# A nanobody against a DUF1292 domain-containing protein

Target, a DUF1292 domain-containing protein: MRMGNKKRGLFSHLILTQYVDEVGNTHKFGTSDAIYDKDGTALDYQVDFEEGDITIEILAFNHLEDRTEEVLFTATEEDLEFFKQMVKDMEHVFTLKRLRKVSSSDTIVEDITGGEQGDE

Starting nanobody, numbered sequentially along the chain: QVQLQESGGGLVQPGGSLRLSCSASGSGSRILRRGWYRQALGKQRELVANIFGSGLLLYIDSVKGRFTISRDNAKNMVYLQMNSLKPEDTAVYFCNAKTRSRANPFEFFDYWGQGTQVTVSS

Structure prediction before any mutation:
Amino acid sequence: MRMGNKKRGLFSHLILTQYVDEVGNTHKFGTSDAIYDKDGTALDYQVDFEEGDITIEILAFNHLEDRTEEVLFTATEEDLEFFKQMVKDMEHVFTLKRLRKVSSSDTIVEDITGGEQGDE
Amino acid sequence: QVQLQESGGGLVQPGGSLRLSCSASGSGSRILRRGWYRQALGKQRELVANIFGSGLLLYIDSVKGRFTISRDNAKNMVYLQMNSLKPEDTAVYFCNAKTRSRANPFEFFDYWGQGTQVTVSS
């Protein structure tokens, strides 16, 4: 693995770093960009290249209790299919949402392929 | 294991500025995020600002536009630039780091500095 070579491409979106443990061994990890909602809840993740896991952090400030609320979740290889399905569900749901906005316009044109109405 | 040390506190007049620094040292631990908290006399410790591993910033409403959290990963430093200080900002300021255990990746720890006093008064 050539860490200084941009032709790797695989993890170019991560901030790559390393740390040295108590016995002197070097460990590598990467950090993602974050997303957050309008209320200040944030989500990011970190990739552990050696253990082969991803730690997801969700952080929000609870203004009523004056405390930080946080959830940490470490995803492993066993969770991969779950996350693949979640991404597919997101793509589908957001596509349907866009189609509903289009179909509410004053003009509706049906596709002319098999069983479709002609152009108006 | 992770040791945090704050510096840069002091006495300042209203409208003034201070820059807090936080160094991290000690045995290496995987740091997930860094932050600043403050505790005014007789109050609970409250979040001021967080910086996530991604670089995303979170501020409480009362400091937005006046405070800026930043970091220097090469020096293992986190900073809090505090501008337009008000008497209500008077508190002990603590830096914080959230870490993940290497032995158990589902185990997380908070580390705290000893705090630095910021006093805003005429």
């Amino acid at each position: 693995m050539r860490m200084g070579n941009k032709k790797r491409g695989l993890f170019s979106h991560l901030i790559l770093t390393q740390y040295v443990d108590e016995v002197g061994n070097t460990h590598k990890f990467g950090t993602s960009d974050a997303i957050y909602d309008k209320d200040g809840t944030a989500l990011d993740y970190q990739v552990d290249f050696e253990e082969g896991d991803i730690t997801i952090e969700i952080l929000a400030f609870n203004h009523l209790e004056d405390r930080t609320e946080e959830v940490l979740f470490t995803a492993t290889e066993e969770d991969l299919e779950f996350f693949k399905q979640m991404v597919k569900d997101m793509e589908h749901v957001f596509t349907l949402k866009r189609l509903r906005k289009v179909s509410s316009s004053d003009t509706i044109v049906e596709d002319i392929t098999g069983g479709e109405q002609g152009d108006e | 294991q992770v040791q945090l040390q704050e510096s840069g506190g002091g006495l300042v007049q209203p409208g003034g500025s201070l820059r807090l620094s936080c160094s991290a040292s000690g045995s290496g631990s995987r740091i997930l995020r860094r932050g600043w908290y403050r505790q005014a006399l007789g109050k609970q410790r409250e979040l001021v600002a967080n910086i996530f591993g991604s670089g995303l910033l979170l501020y409480i409403d009362s400091v937005k536009g006046r405070f800026t959290i930043s970091r220097d990963n090469a020096k293992n430093m986190v900073y809090l630039q505090m501008n337009s200080l008000k008497p209500e900002d008077t508190a002990v300021y603590f830096c914080n780091a959230k870490t993940r255990s290497r032995a158990n990746p589902f185990e997380f720890f908070d580390y705290w500095g000893q705090g630095t006093q910021v006093t805003v008064s005429s």

All structures and binding outcomes here are computed, not measured.

## Trial 1: G28I

The G28I variant's predicted affinity is lower than that of the starting design, the first incumbent. A branched side chain replaces a flexible CDR1 glycine, but neither design has a reliable placement on the target, so contacts cannot explain the loss.

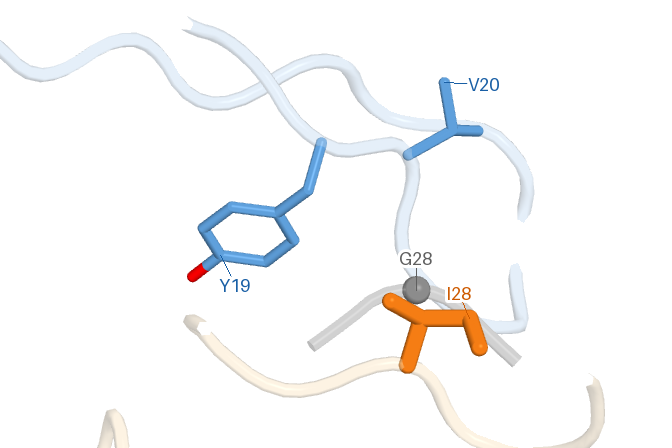
G28I, with the old residue in gray, the new in orange, and target Tyr19 and Val20 in blue. Dashes in these pictures mark polar contacts in a single prediction; the discussion ignores those that don't recur across predictions.

## Trial 2: G28A/P105K

According to the prediction, G28A/P105K makes the binder worse at holding the target. CDR1 gains a methyl group, and CDR3 trades a rigid proline for a flexible cation. The binding mode stays uncertain, as does the cause.

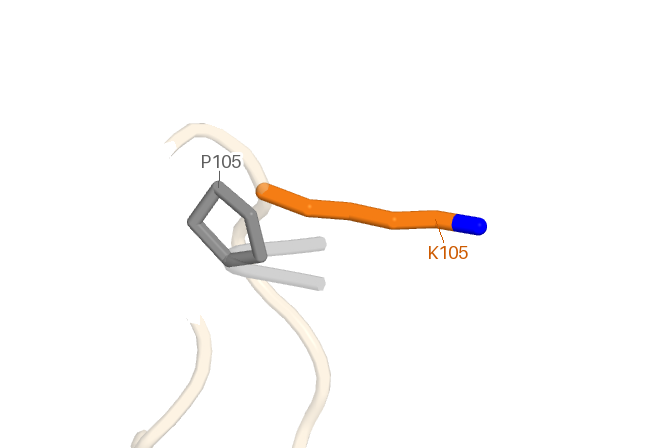
P105K, with the old binder laid onto the new pose and no target residue near enough to draw.

## Trial 3: R30V/R33H/F52K

Modelled binding after R30V/R33H/F52K is worse than the incumbent's. CDR1 loses two arginines, while lysine replaces an aromatic ring in CDR2. Less positive charge may suit this acidic target poorly, though no dependable structure supports that inference.

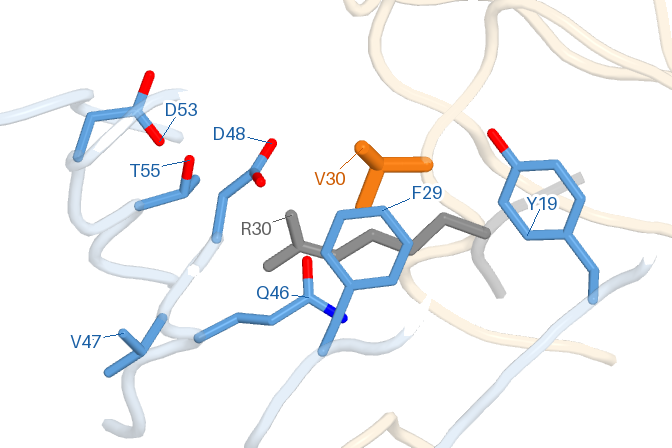
R30V amid target residues including Phe29, Gln46, Asp48 and Asp53.

## Trial 4: S29A/F108L

What S29A/F108L produces is weaker predicted binding. A hydroxyl leaves CDR1 and an aromatic ring leaves CDR3. With the complex still unresolved, neither removal can be singled out.

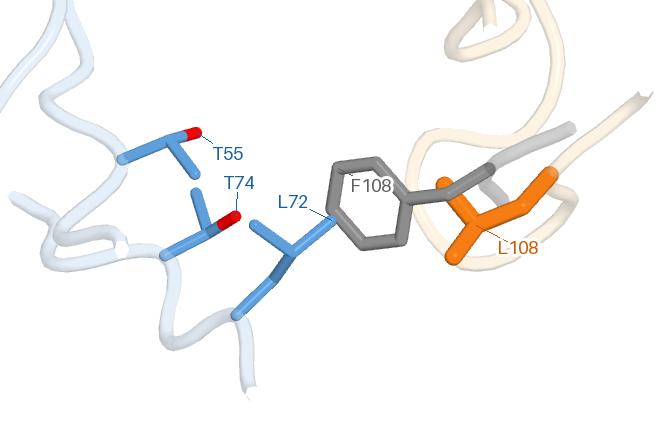
F108L beside target Thr55, Leu72 and Thr74.

## Trial 5: F52R/S54T/F108I

The computed outcome of F52R/S54T/F108I is a loss of engagement. Both CDR2 and CDR3 give up a phenylalanine, and CDR2 gains a charge and a branched alcohol. No trustworthy contacts emerge, and the starting design remains the incumbent.

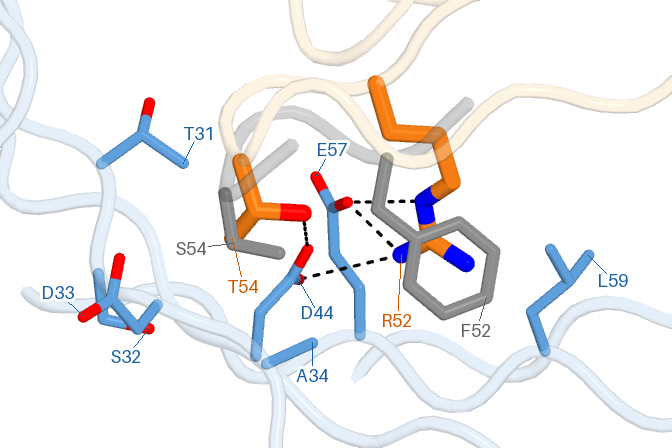
F52R and S54T near target Asp33, Asp44, Glu57 and Leu59.

## Trial 6: G53L/F106N

The G53L/F106N variant's predicted affinity is far higher than the incumbent's, and a well-defined complex appears. In CDR2, Leu53 rests against target Tyr45 and Glu57, its backbone hydrogen-bonding to the latter. In CDR3, Asn106 meets target Phe73 and Thr74 and hydrogen-bonds to the Thr74 backbone.

Leucine plausibly covers strand surface that glycine cannot, while asparagine's amide offers a polar partner that phenylalanine lacks. Their shares cannot be separated, and both carry forward.

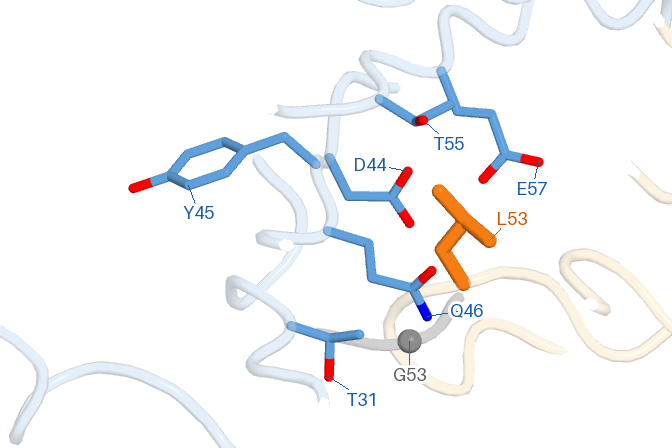
G53L among target Asp44, Tyr45, Gln46 and Glu57.

## Trial 7: L53Y/N106K

L53Y/N106K is predicted to make the binder far worse at holding the target. The complex loses definition, so the contacts around target Glu57 and Thr74 can no longer be assigned. Tyrosine may be too bulky, or lysine a poor replacement for the short amide, or both.

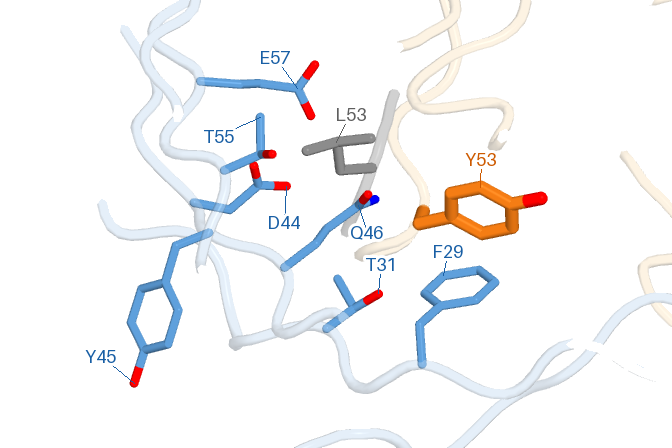
L53Y with target Phe29, Tyr45, Gln46 and Glu57.

## Trial 8: G26L/S29D/R102F

Computed binding after G26L/S29D/R102F is worse than the incumbent's. In CDR1, Leu26 turns glycine's marginal contact into packing against target Tyr19 and Asp21 and a backbone hydrogen bond with Glu22. Binder Asp29, like the serine before it, only grazes target Tyr19.

In CDR3, Phe102 still touches target Glu51 but cannot keep arginine's salt bridge. Binder Leu53 and Asn106 also lose some packing, and these costs may together outweigh the gains.

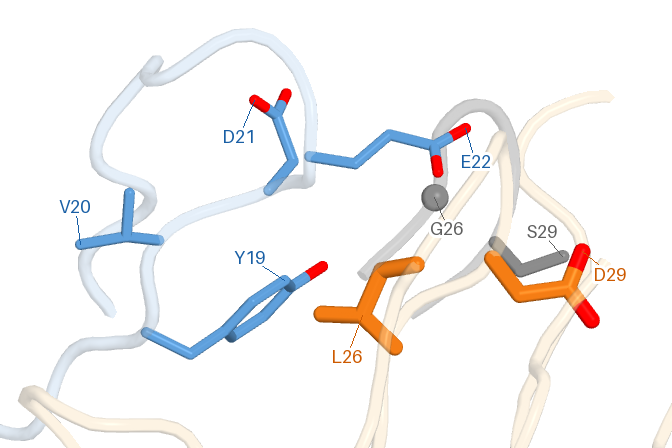
G26L and S29D alongside target Tyr19, Val20, Asp21 and Glu22.

## Trial 9: L58D

What L58D produces is tighter predicted binding. Leu58 of CDR2 merely lies against target Thr68, whereas aspartate keeps that contact and adds a hydrogen bond to its backbone. Binder Phe52 now reaches the same threonine.

A short hydrogen-bond acceptor seems to suit this accessible stretch of backbone, even though binder Asp61 comes close to the like-charged target Asp66. L58D joins the incumbent.

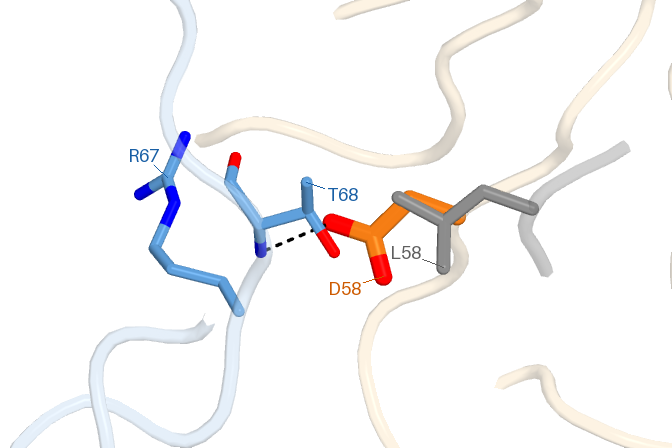
L58D beside target Arg67 and Thr68.

## Trial 10: L53G/N106F

The modelled outcome of L53G/N106F is a large loss. Restoring the starting residues removes the side chains that meet target Gln46, Glu57, Phe73 and Thr74, and the binder's placement becomes uncertain again. Its Asp58 apparently cannot organize the interface without that pair.

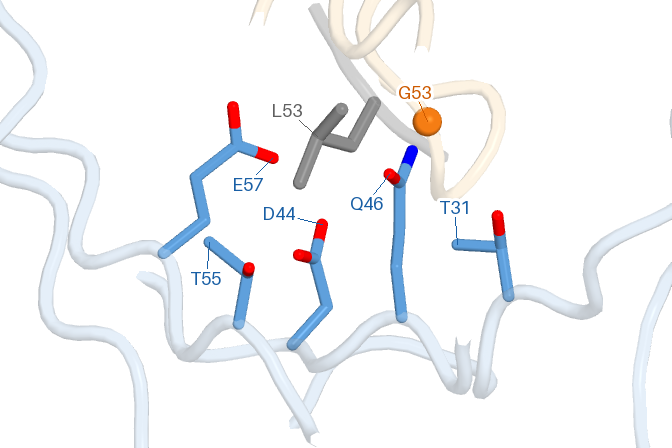
L53G near target Asp44, Gln46, Thr55 and Glu57.

## Trial 11: F52I/S54G

The F52I/S54G variant's expected affinity is far lower than the incumbent's. In CDR2, Phe52 spans target Glu57, Leu59, Thr68 and Glu70, while isoleucine reaches only Leu59. Binder Gly54 retains the backbone hydrogen bond to target Asp44 but lacks serine's side-chain bond and packing.

Binder Asp58 also releases target Thr68. New contacts elsewhere, including a salt bridge from binder Arg33 to target Glu57, seem unable to repay the thinning of CDR2.

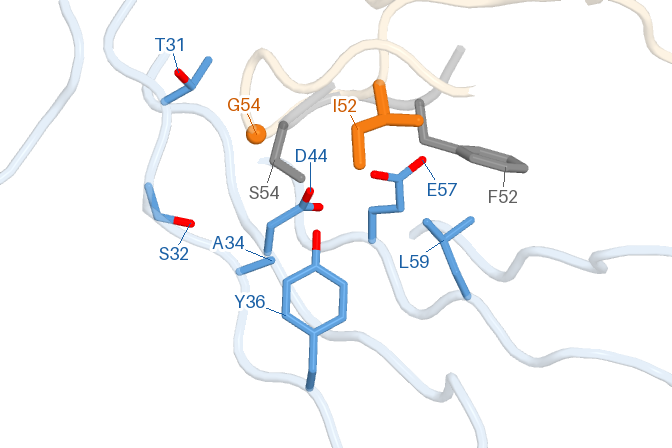
F52I and S54G with target Ala34, Asp44, Glu57 and Leu59.

## Trial 12: L32G/F52W

According to the prediction, L32G/F52W greatly weakens the binder's hold. Leu32 of CDR1 sits on target Thr55 and Leu72, where glycine makes no lasting contact. Binder Trp52 keeps most of phenylalanine's partners but loses target Glu57, and binder Asp58 loses its bond to the target backbone. Lost hydrophobic cover and an oversized ring are both possible causes.

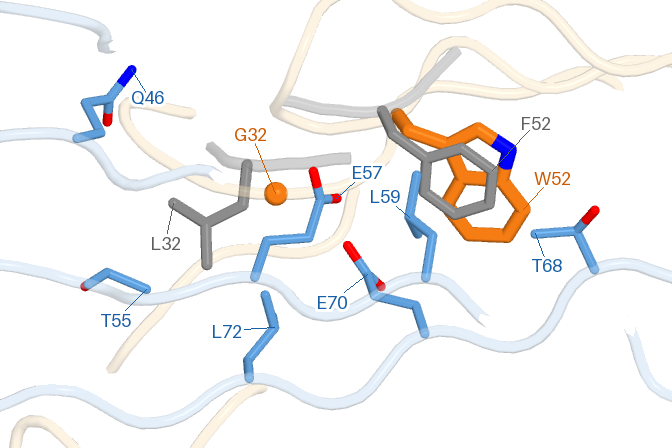
L32G and F52W across target Thr55, Glu57, Leu59, Glu70 and Leu72.

## Trial 13: L56M

Predicted binding after L56M is about on par with the incumbent's. Leu56 of CDR2 touches target Ala34 and Leu59, and methionine keeps only the latter. A similarly sized hydrophobic chain appears tolerable but offers no advantage, so leucine stays.

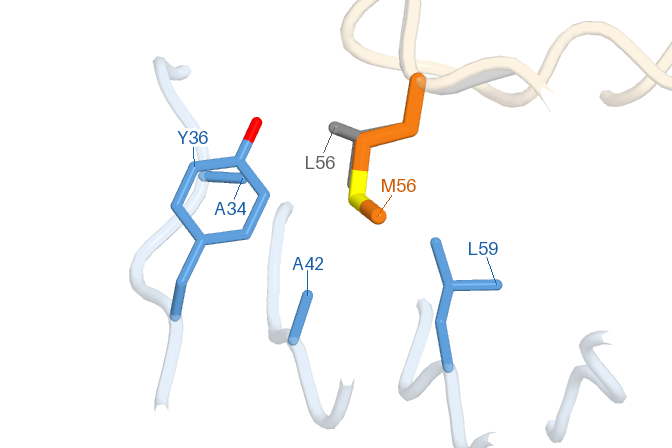
L56M near target Ala34, Tyr36, Ala42 and Leu59.

## Trial 14: L53N

What L53N produces is much weaker computed binding. Asparagine retains contact with target Gln46 and the backbone bond to Glu57, and adds hydrogen bonds to Asp44 and Gln46. However, neither it nor binder Phe52 now packs against target Glu57, and binder Ser54 loses its side-chain bond to target Asp44.

Leucine and asparagine are close in size, which points to polarity: the new bonds may not repay the cost of stripping water from an amide.

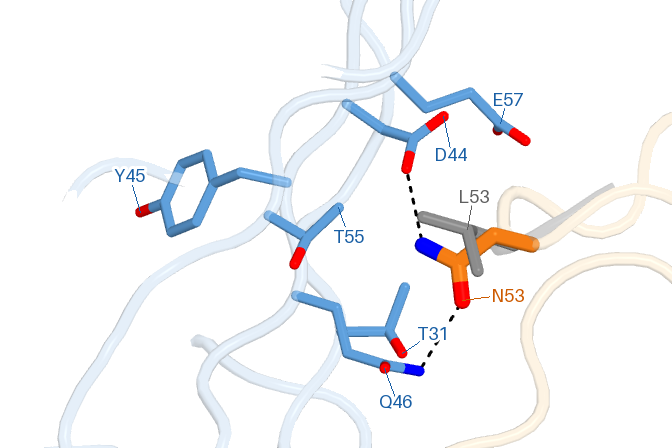
L53N among target Asp44, Tyr45, Gln46 and Glu57.

## Trial 15: G26S/S29Y/F52Y

The predicted outcome of G26S/S29Y/F52Y is an improvement. In CDR1, position 26 exchanges a glancing contact with target Glu22 for a backbone hydrogen bond to Asn25. Binder Tyr29 brushes target His27, where serine has no steady partner. In CDR2, Tyr52 keeps target Glu57 and Leu59 but leaves Thr68 and Glu70.

Binder Arg30 gains a hydrogen bond to target His27, and framework Asn73 meets target Phe29, while binder Asp58 loses its packing and its bond to the backbone of target Thr68. The benefit may lie in this broader resettling, with no single substitution identifiable as its source. All three carry forward.

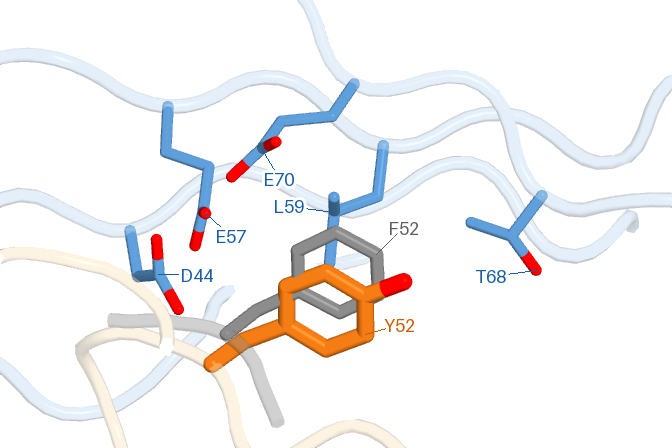
F52Y with target Glu57, Leu59, Thr68 and Glu70.

## Trial 16: L53Y

The L53Y variant's modelled affinity is far lower than the incumbent's. Tyrosine keeps leucine's packing partners, extends to target Thr31 and Asp44, and makes new hydrogen bonds, so its own contacts do not explain the result.

Elsewhere, binder Arg30 trades target His27 and Glu51 for other partners, and binder Leu32 leaves target Thr55. The larger ring may fit only by disturbing its neighbors.

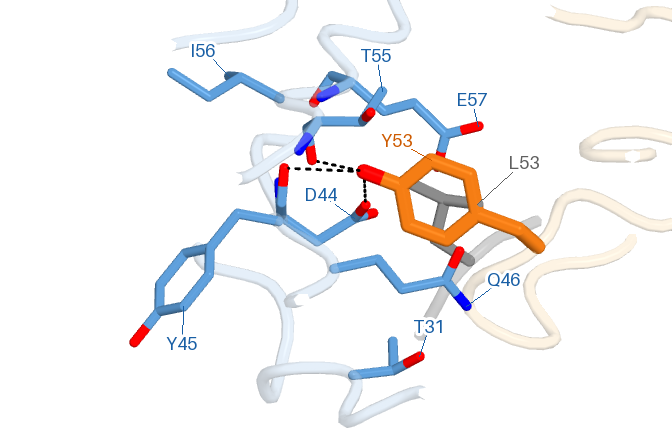
L53Y amid target Thr31, Asp44, Tyr45, Gln46, Thr55 and Glu57.

## Trial 17: L32F/L56A

L32F/L56A is computed to make the binder worse at holding the target. Binder Phe32 adds target Leu72 to leucine's contact with Thr55. Binder Ala56, however, gives up target Ala34 and Tyr36 and only skims Leu59. Packing also thins at binder positions 52 to 54, so CDR2 may lose more than CDR1 gains. The incumbent stands.

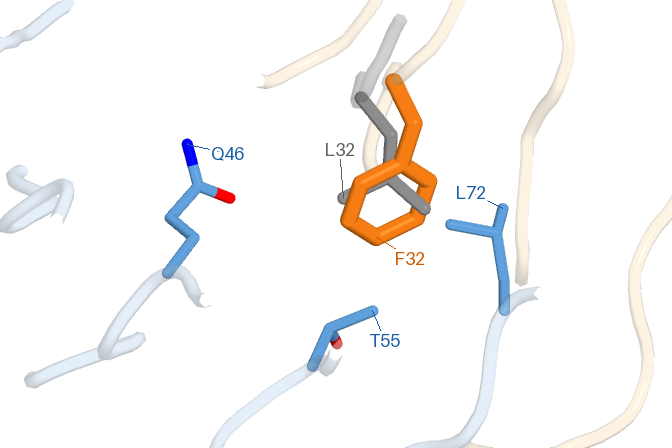
L32F beside target Gln46, Thr55 and Leu72.

## The final design: G26S/S29Y/F52Y/G53L/L58D/F106N

The best design comes from trial 15. It has a confidently modelled interface and is predicted to bind far better than the starting nanobody.

Final sequence: QVQLQESGGGLVQPGGSLRLSCSASSSGYRILRRGWYRQALGKQRELVANIYLSGLLDYIDSVKGRFTISRDNAKNMVYLQMNSLKPEDTAVYFCNAKTRSRANPNEFFDYWGQGTQVTVSS

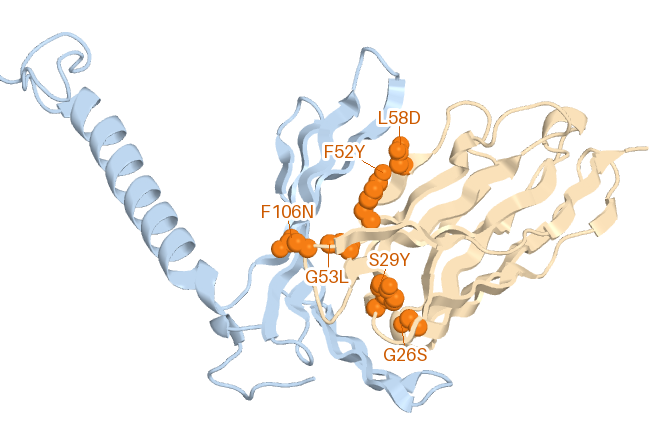
The final complex, with the target pale blue, the binder pale orange and side chains that differ from the start as orange spheres.

## What this target wants

The predictions favor a binder that covers the target's strands with closely fitted CDR2 side chains. The clearest preference is for medium-sized, nonpolar Leu53 against target Tyr45, Gln46 and Glu57. Binder Asp58 is also favored in isolation, and hydrogen-bonds to target Thr68 in the final model. Combined substitutions suggest, less firmly, phenylalanine or tyrosine at binder position 52, serine at 54 for target Asp44, and leucine-sized hydrophobic chains at 32 and 56.

In CDR3, Asn106 supplies an amide for the backbone of target Thr74, although its benefit is never isolated, and binder Phe108 covers target Leu72 and Phe73. Binder arginines complement the target's acids: Arg30 pairs with Asp48 and Glu51, Arg33 with Glu70, Arg100 with Asp53, and Arg102 with Glu51.

The predictions disfavor asparagine or tyrosine at binder position 53, along with combinations that strip away packing side chains or these arginines. Extra hydrogen bonds appear to count for little when they unsettle the surrounding fit.